# An antibody Fv against an Azospirillum acyl carrier protein

The target, acyl carrier protein from Azospirillum: MSRKEMVLGTVVCAIRAYLGNDSASLTGDTRLEEAFGIDSTEMVCIVVDLEKELGISLKGMKFSILQTPDDLVAAILDRMPTAVA

The starting Fv, with heavy (HC) and light (LC) chains each numbered sequentially: VH: QVQLVQSGAEVKKPGSSVKVSCKAFGGTLSKYSISWVRQAPGQGLEWMGRIIPKKGKTNYAQKFQGRVTLIADKSTNTAYMELSSLRSEDTAVYYCAGLNLYTVGSLGLIWGQGTMVTVSS VL: DIQMTQSPSSLSASVGDRVTITCRASQGIGRELAWYQQKPEKAPKSLIYAASNLQSGVPSRFSGSGSGTDFTLTISSLQPEDFATYYCQQSYRIPYTFGGGTKVEIK

Predicted structure:
């Protein structure tokens, strides 16, 4: 299982837990505002949860570009340490 | 593949409580949302409540608020549903159903086998 | 609470018939609707999630459609093993209510 796949799973879990909609169908390209009404304020809440779970910081991130789970995955991978060689 | 195995059938008197267990095998309970659904003989499915063990979050249908308690024990990989102040109309098969919160895309429920609870004087 | 009205409550059909079951929500639920099949003395089995997505391992004669308040489960060519009760469930807002069920009997 790739690191990207593991991060995507964590992202979809955080979104489902935030929504309280545990049956929400989520893929990497789901447009979160259109599908679930998640606005930028709610996205901050999800990001805070992800920062806590993953032990990373997403400070300085422009939330306007965080529209899909794939966007969150990209932002997270950019801030995660490279795997130990 | 996770499997949910529930505790055995119970016969209870009115006014007592029942605690039904739902143990996960082949997976970690904290990756799941666990719902509880009951079905009275010859009747439809009735959603009772849901627990998200990862966050400790519970939600109950208003009908059961104050009588139902959902518990997750991560150390034994087991979820529980406790229903108090039992009445004859609580006679039903009680199901736990799990949903893997980490699954990308597809979200089919995994059902336990059901637990018959009979409330009779 | 969101009420789910399922119709018909029962039906009889012949093998090979096209069967249509409807489910109506008391308010908009987007596409947050699932369909289940339940045979006597067994746990429900997931058929369709998100209104139209077929669960893995479910025969292609089953299909779902709809959004908002009106949803349909269709069995394109009824088979003997499709004798069961079918339930819809909304997953848009707690409590995640079920429809009353549709019992499908084979003539």
């Amino acid at each position: 299982m790739s690191r990207k796949e593991m991060v995507l799973g964590t992202v979809v879990c955080a979104i489902r837990a935030y929504l309280g909609n545990d049956s929400a169908s989520l893929t990497g390209d789901t447009r979160l505002e259109e599908a679930f009404g998640i606005d930028s304020t709610e996205m901050v809440c999800i990001v805070v949860d992800l920062e806590k779970e993953l032990g990373i910081s997403l400070k300085g991130m422009k939330f306007s570009i965080l529209q899909t789970p794939d966007d969150l995955v990209a932002a997270i991978l950019d801030r995660m340490p490279t795997a130990v060689a | 593949q996770v499997q949910l195995v529930q505790s055995g059938a119970e016969v209870k008197k009115p006014g007592s409580s029942v605690k039904v267990s739902c143990k996960a095998f082949g997976g970690t309970l904290s990756k799941y949302s666990i719902s509880w659904v009951r079905q009275a003989p010859g009747q439809g499915l009735e959603w009772m409540g849901r627990i998200i063990p990862k966050k400790g979050k519970t939600n109950y249908a208003q009908k059961f608020q104050g009588r139902v308690t959902l518990i997750a024990d991560k150390s034994t990989n087991t979820a529980y549903m406790e229903l108090s102040s039992l009445r004859s109309e609580d006679t039903a098969v009680y199901y736990c159903a799990g949903l893997n919160l980490y699954t990308v895309g597809s979200l089919g429920l995994i059902w336990g086998q059901g637990t018959m609870v009979t409330v009779s004087s | 609470d969101i009420q789910m009205t399922q119709s018909p409550s029962s039906l009889s059909a012949s093998v090979g018939d096209r069967v249509t079951i409807t489910c109506r929500a008391s308010q908009g639920i987007g596409r947050e609707l699932a369909w289940y099949q339940q045979k006597p003395e067994k746990a429900p089995k997931s058929l369709i999630y998100a209104a139209s997505n077929l669960q893995s391992g479910v025969p292609s004669r089953f299909s779902g459609s709809g959004s908002g308040t009106d949803f349909t489960l269709t069995i394109s060519s009824l088979q003997p093993e499709d004798f069961a009760t079918y339930y819809c469930q909304q997953s848009y807002r707690i409590p995640y209510t079920f429809g009353g069920g549709t019992k499908v009997e084979i003539k």

All structures and outcomes here are computed predictions, and none has been checked by experiment.

## The CDR3 loops and nearby LC positions

The first step, HC Asn100Thr/Gly105Leu with LC Tyr96Phe, is predicted to destabilize the complex greatly relative to the starting design, which serves as the reference. HC Asn100 only grazes target Arg16, but HC Gly105 hydrogen-bonds backbone to backbone with target Leu26, and LC Tyr96 bonds to the backbone of target Gly20. The variant has no reliable pose. Crowding at HC 105 or loss of the tyrosine hydroxyl could be responsible.

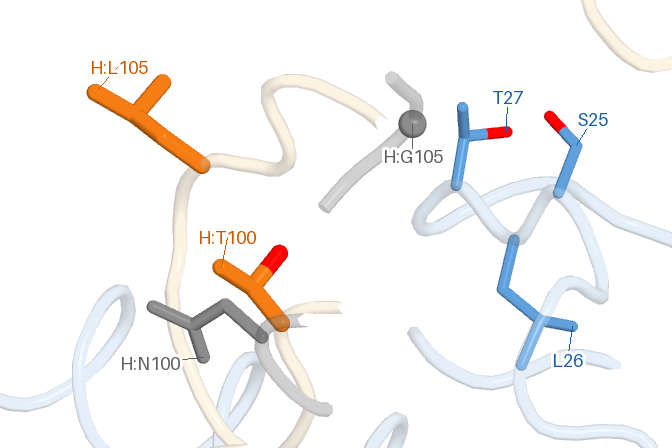
HC Gly105Leu/Asn100Thr laid onto the reference pose near target Ser25, Leu26 and Thr27, with old side chains gray, new ones orange and target residues blue. Here and below, any dashes link polar atoms that lie close in one sampled model; the description keeps to bonds found in a majority of the models.

HC Leu107Tyr with LC Glu32Ser is expected to hurt badly. HC Leu107 has no lasting target contact, and LC Glu32 merely brushes target Asn21, Ser23, Ala24 and Phe36. Such faint contacts do not explain why the variant's placement becomes uncertain.

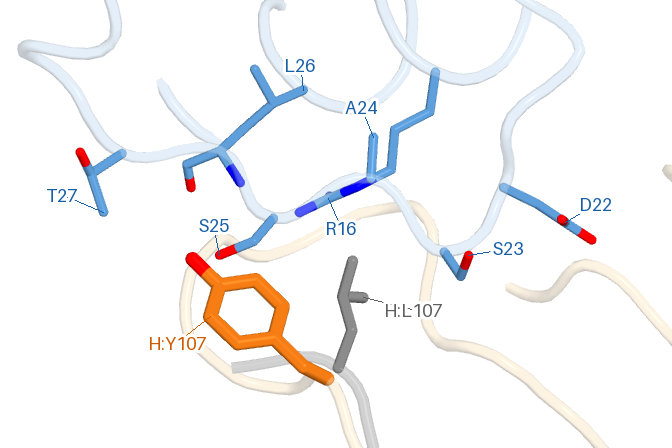
HC Leu107Tyr laid onto the reference pose, beside target Arg16 and Asp22 through Thr27.

HC Leu101Gln/Tyr102Phe/Thr103Ile is predicted to bind worse. In the reference, HC Leu101 packs against target Cys13, Arg16 and Asp22, while HC Tyr102 lies on target Gly9, Thr10 and Cys13 and hydrogen-bonds to Glu53. HC 101 and 103 both bond to target Arg16 through their backbones. No dependable pose emerges, perhaps because polar glutamine replaces leucine's packing poorly.

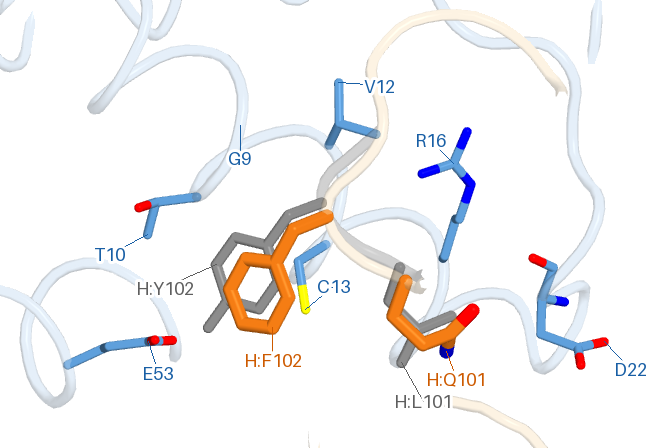
HC Leu101Gln/Tyr102Phe, with target Gly9, Thr10, Cys13, Arg16, Asp22 and Glu53.

HC Leu99Gly with LC Glu32Gly is predicted to be strongly deleterious, and the variant cannot be placed with confidence. Glycine removes the HC side chain that rests on target Asp22 and Ser23, along with the light touch of LC Glu32. It may also loosen both loops.

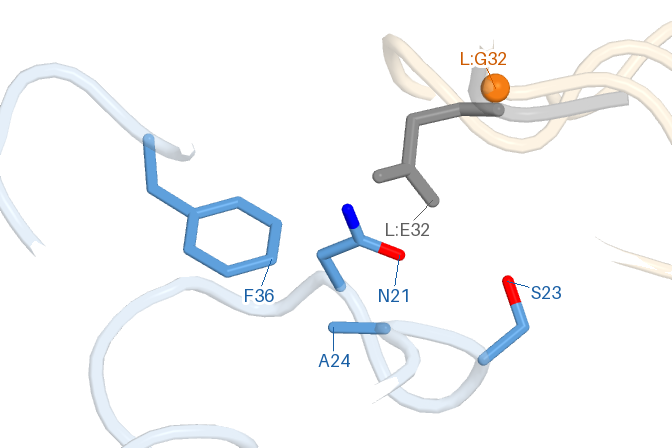
LC Glu32Gly laid onto the reference pose, near target Asn21, Ser23, Ala24 and Phe36.

For HC Leu101Ile with LC Tyr49Arg, the prediction is much worse binding, with no settled pose. Isoleucine keeps a hydrophobic group at the position facing target Cys13, Arg16 and Asp22. LC Tyr49 is a framework residue without steady target contact, so any harm from a charge there would probably be indirect.

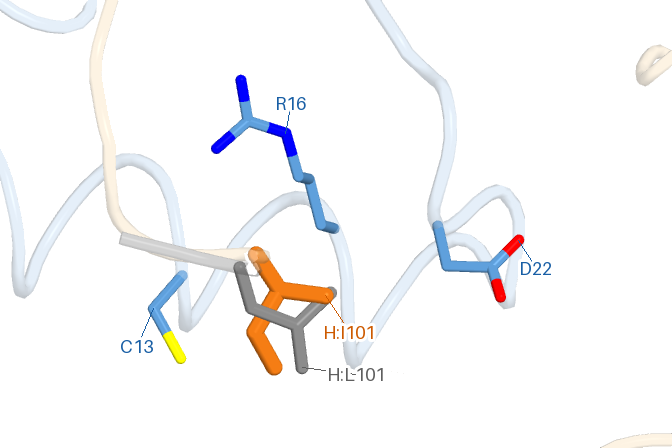
HC Leu101Ile laid onto the reference pose, with target Cys13, Arg16 and Asp22.

HC Tyr102Trp/Thr103Asp is predicted to destabilize the complex severely. Tryptophan puts a larger ring where tyrosine meets the target helix at Gly9 to Cys13, and removes the hydroxyl that reaches target Glu53. Aspartate adds charge at a position that binds target Arg16 through its backbone. With the pose unresolved, neither can be singled out.

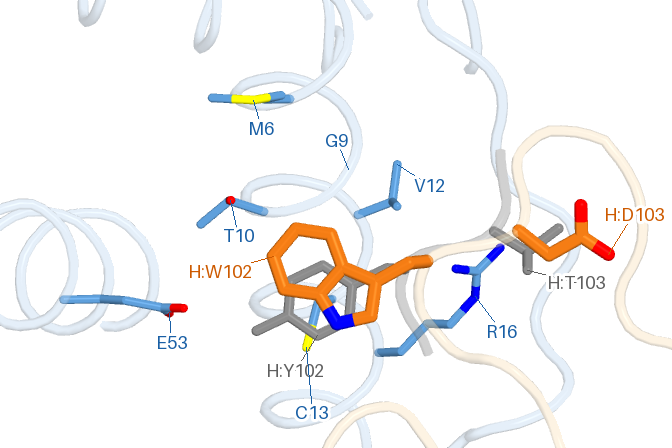
HC Tyr102Trp/Thr103Asp laid onto the reference pose, near target Gly9, Thr10, Cys13, Arg16 and Glu53.

HC Thr103Pro/Leu107Glu is expected to hurt considerably and yields no trustworthy pose. Proline restricts the backbone and lacks an amide hydrogen, so it may distort the stretch that bonds to target Arg16. The glutamate replaces a residue with no persistent target contact.

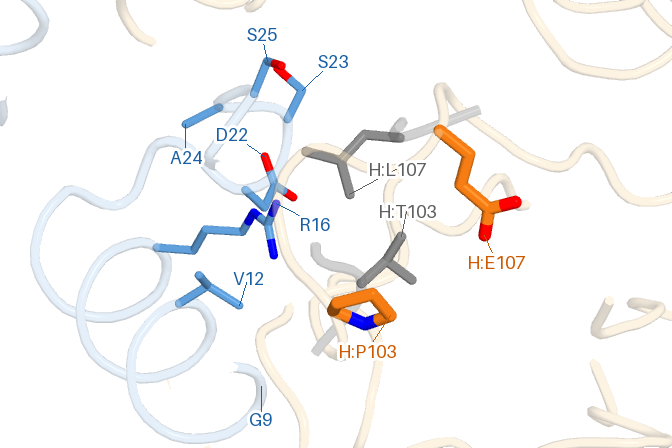
HC Thr103Pro/Leu107Glu laid onto the reference pose, near target Val12, Arg16 and Asp22 through Ser25.

HC Leu99Ile with LC Ile94Thr is predicted to be highly beneficial and becomes the new reference. HC Ile99 packs on target Asp22 and Ser23 just as leucine does, while LC Thr94 gives up a marginal contact with target Gly20. The contacts do not account for so large a gain. A β-branched residue might steady the base of HC CDR3, but the two substitutions are not separated.

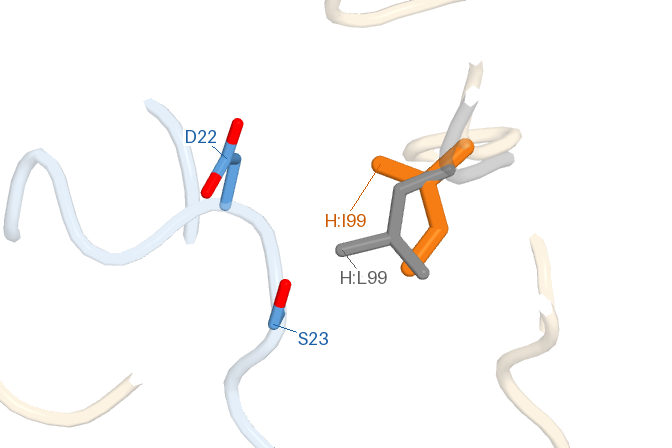
HC Leu99Ile, with target Asp22 and Ser23.

## HC CDR2, HC CDR3 and the target helices

HC Lys55Met/Tyr102Glu/Leu107Thr is predicted to stabilize the complex, and all three substitutions are carried forward. HC Met55 stays against target Ala17 but forfeits lysine's salt bridge to target Asp49. HC Glu102 still packs on target Gly9 and Cys13, without tyrosine's contacts to Thr10 and Glu53. HC 107 remains out of steady contact.

New packing appears elsewhere: HC Arg50 on target Asp22, HC Ile52 on target Ala17 and HC Lys54 on target Ala14. A closer fit of CDR2 to this alanine-bearing helix face may outweigh the lost polar bonds.

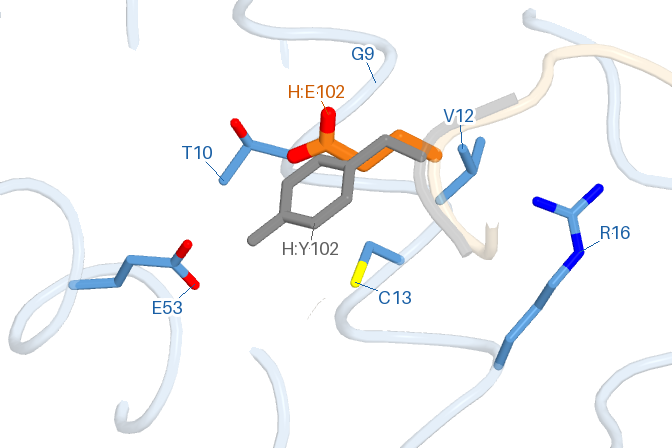
HC Tyr102Glu, with target Gly9, Thr10, Val12, Cys13, Arg16 and Glu53.

HC Lys57Trp/Leu101Asn/Glu102Met is predicted to bind far worse. HC Trp57 trades a hydrogen bond to the backbone of target Tyr18 for packing on target Ala17 and Asp49. HC Asn101 keeps the backbone bond to target Arg16 but loses the one to Cys13 and all of leucine's packing. HC Met102 touches the same residues as glutamate, and the overall pose shifts. As with glutamine, a polar side chain at HC 101 may be a poor fit.

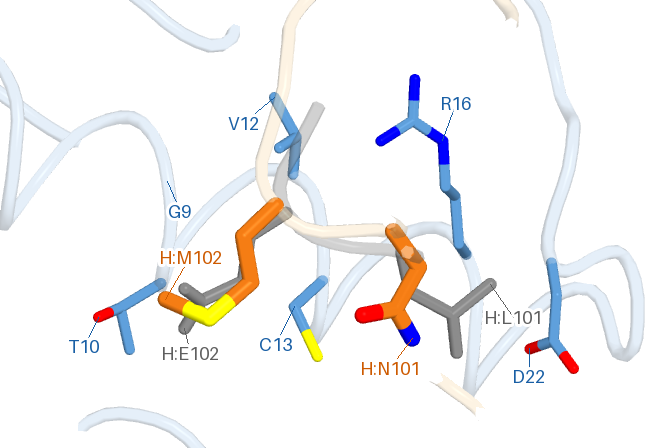
HC Leu101Asn/Glu102Met, with target Gly9, Cys13, Arg16 and Asp22.

HC Ser33Asp/Lys54Arg/Leu101Ile is predicted to be very deleterious, leaving the binding mode undefined. HC Ser33 in CDR1 hydrogen-bonds to target Asp22, so aspartate there would plausibly set one negative charge against another. Arginine also alters the residue that forms salt bridges with target Asp49 and Glu53, while isoleucine reshapes the packing on target Cys13.

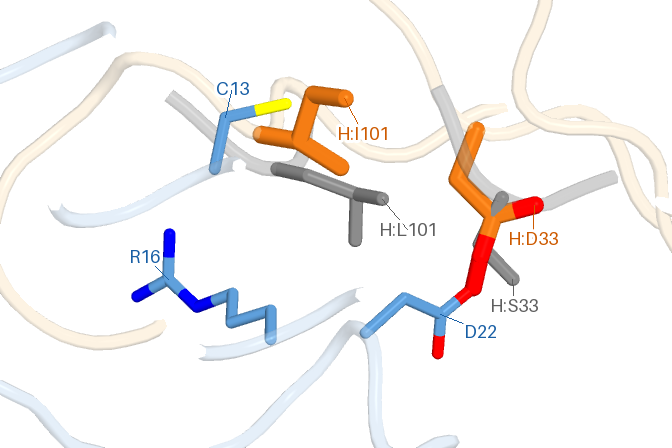
HC Leu101Ile/Ser33Asp, with target Cys13, Arg16 and Asp22.

A large destabilization is predicted for HC Lys54Arg/Gly105Ser. HC Arg54 keeps the salt bridge to target Glu53, loses that to Asp49, and moves from Ala14 and Ala17 to Thr10 and Cys13. HC Ser105 loses glycine's backbone bonds to target Arg16 and Leu26. The pose shifts, and HC Lys57 and LC Ser91 also lose hydrogen bonds. The position at HC 105 may need a backbone shape or close approach that only glycine allows.

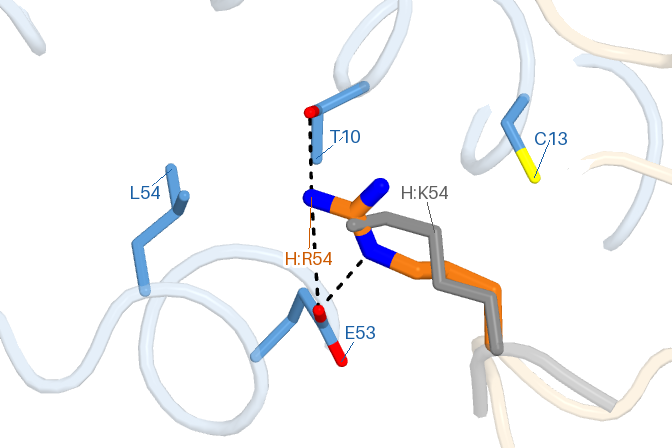
HC Lys54Arg, with the reference laid onto the new pose, near target Thr10, Cys13, Glu53 and Leu54.

## Target Arg16 and the loop that follows it

HC Leu101Ile/Thr103Trp is expected to help, and it takes over as the reference. HC Ile101 retains the packing on target Cys13, Arg16 and Asp22 and the backbone bond to Arg16, though not the one to Cys13. HC Trp103, like threonine, bonds to target Arg16 through its backbone. Meanwhile HC Lys54 moves its packing from target Ala14 and Ala17 to Thr10, Cys13 and Glu53.

The source of the gain is unclear, since the indole makes no steady target contact. Isoleucine can evidently be accommodated at HC 101, which suggests that its earlier setbacks depended on the accompanying substitutions.

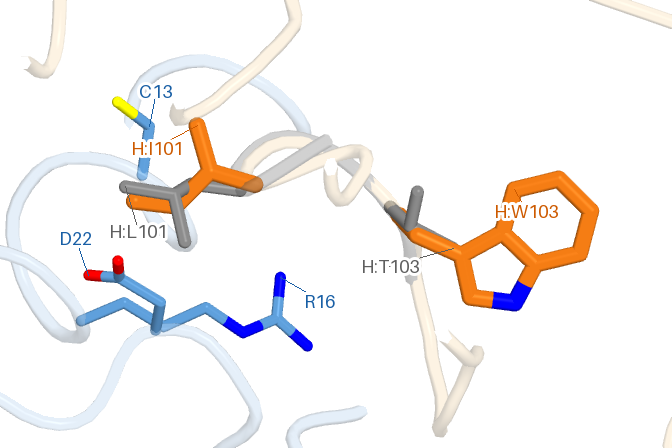
HC Leu101Ile/Thr103Trp, with target Cys13, Arg16 and Asp22.

HC Ser106Asn with LC Thr94Met is predicted to bind much worse. The serine hydrogen-bonds to target Ser25, whereas asparagine only skims Ser23 and Ser25. LC Met94 gains packing on target Gly20, but HC Ile99, Val104 and Gly105 lose contacts with target Asp22, Thr27 and Leu26, respectively. One or both larger side chains may push CDR3 away from the target loop.

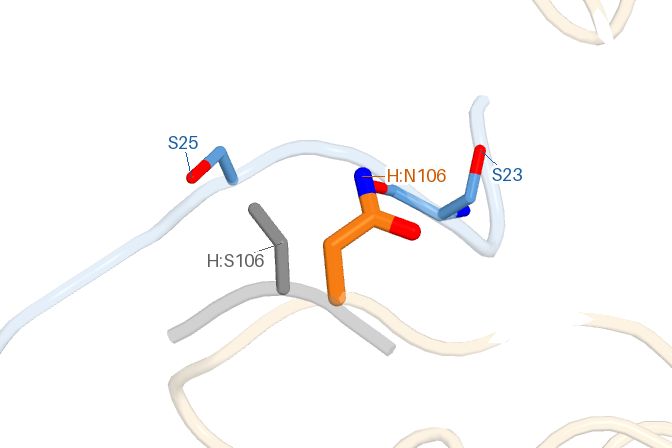
HC Ser106Asn, with target Ser23 and Ser25.

HC Gly105Ala with LC Ser91Thr is expected to hurt greatly. Each adds just a methyl group, yet HC Ala105 loses the backbone bonds to target Arg16 and Leu26, and LC Thr91 loses the hydrogen bond to target Ser23. HC Ile99 lifts off the target loop, and HC Val104 leaves target Thr27 while gaining a bond to Arg16. The fit here appears to leave very little room.

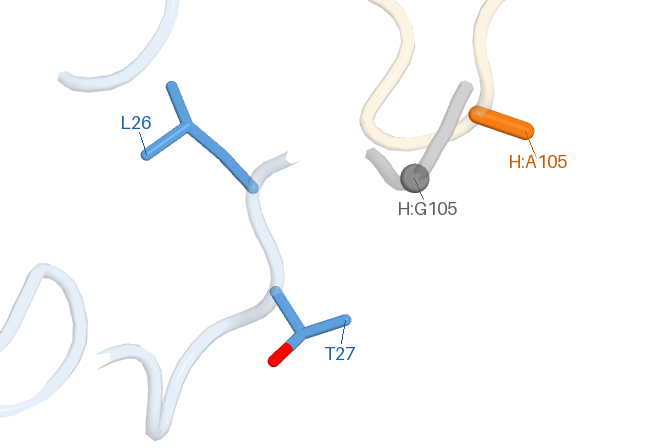
HC Gly105Ala, with target Leu26 and Thr27.

## What the target asks of a binder

The best design overall carries HC Lys55Met/Leu99Ile/Leu101Ile/Tyr102Glu/Thr103Trp/Leu107Thr and LC Ile94Thr. It has a confidently modelled interface and is predicted to bind far better than the start.

Its sequence: VH: QVQLVQSGAEVKKPGSSVKVSCKAFGGTLSKYSISWVRQAPGQGLEWMGRIIPKMGKTNYAQKFQGRVTLIADKSTNTAYMELSSLRSEDTAVYYCAGINIEWVGSTGLIWGQGTMVTVSS VL: DIQMTQSPSSLSASVGDRVTITCRASQGIGRELAWYQQKPEKAPKSLIYAASNLQSGVPSRFSGSGSGTDFTLTISSLQPEDFATYYCQQSYRTPYTFGGGTKVEIK

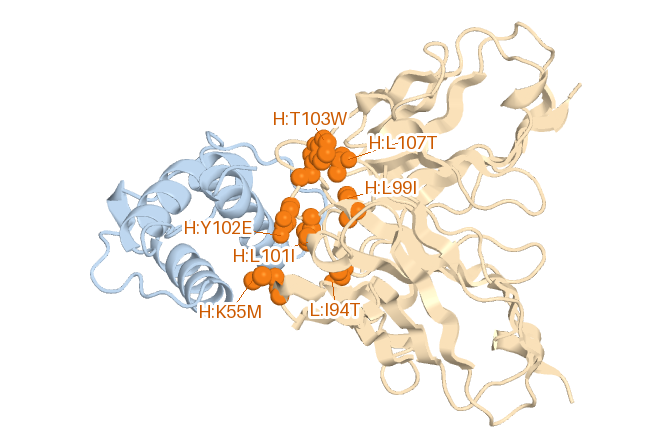
The final complex, with the target pale blue, the binder pale orange and side chains that differ from the start as orange spheres.

The predictions favor a binder that surrounds target Asp22 with a positive charge and hydroxyl groups, supplied by HC Arg50, HC Ser33 and LC Tyr96. Along the same loop, they favor compact polar partners: LC Ser91 and Glu32 for target Ser23, and HC Ser106 for target Ser25.

In HC CDR3, the preferred pattern is branched aliphatic packing, with Ile99 on target Asp22 and Ser23, Ile101 on Cys13 and Arg16, and Val104 on Leu8 and Thr27. Target Arg16 is held by the backbone at HC 101, 103 and 105, and glycine at HC 105 also pairs with target Leu26. Against the helices, the models favor nonpolar HC Ile52 and Met55, with HC Lys54 bridging to target Glu53. HC 102 needs no aromatic ring, and HC 103 can accept a large one.

The predictions argue against any side chain at HC 105, polar amides at HC 101, arginine at HC 54, an acid facing target Asp22, and extra bulk beside target Ser23 and Ser25. Each of these was tried only alongside other substitutions, so the case is strongest where the pattern repeats, above all at HC Gly105.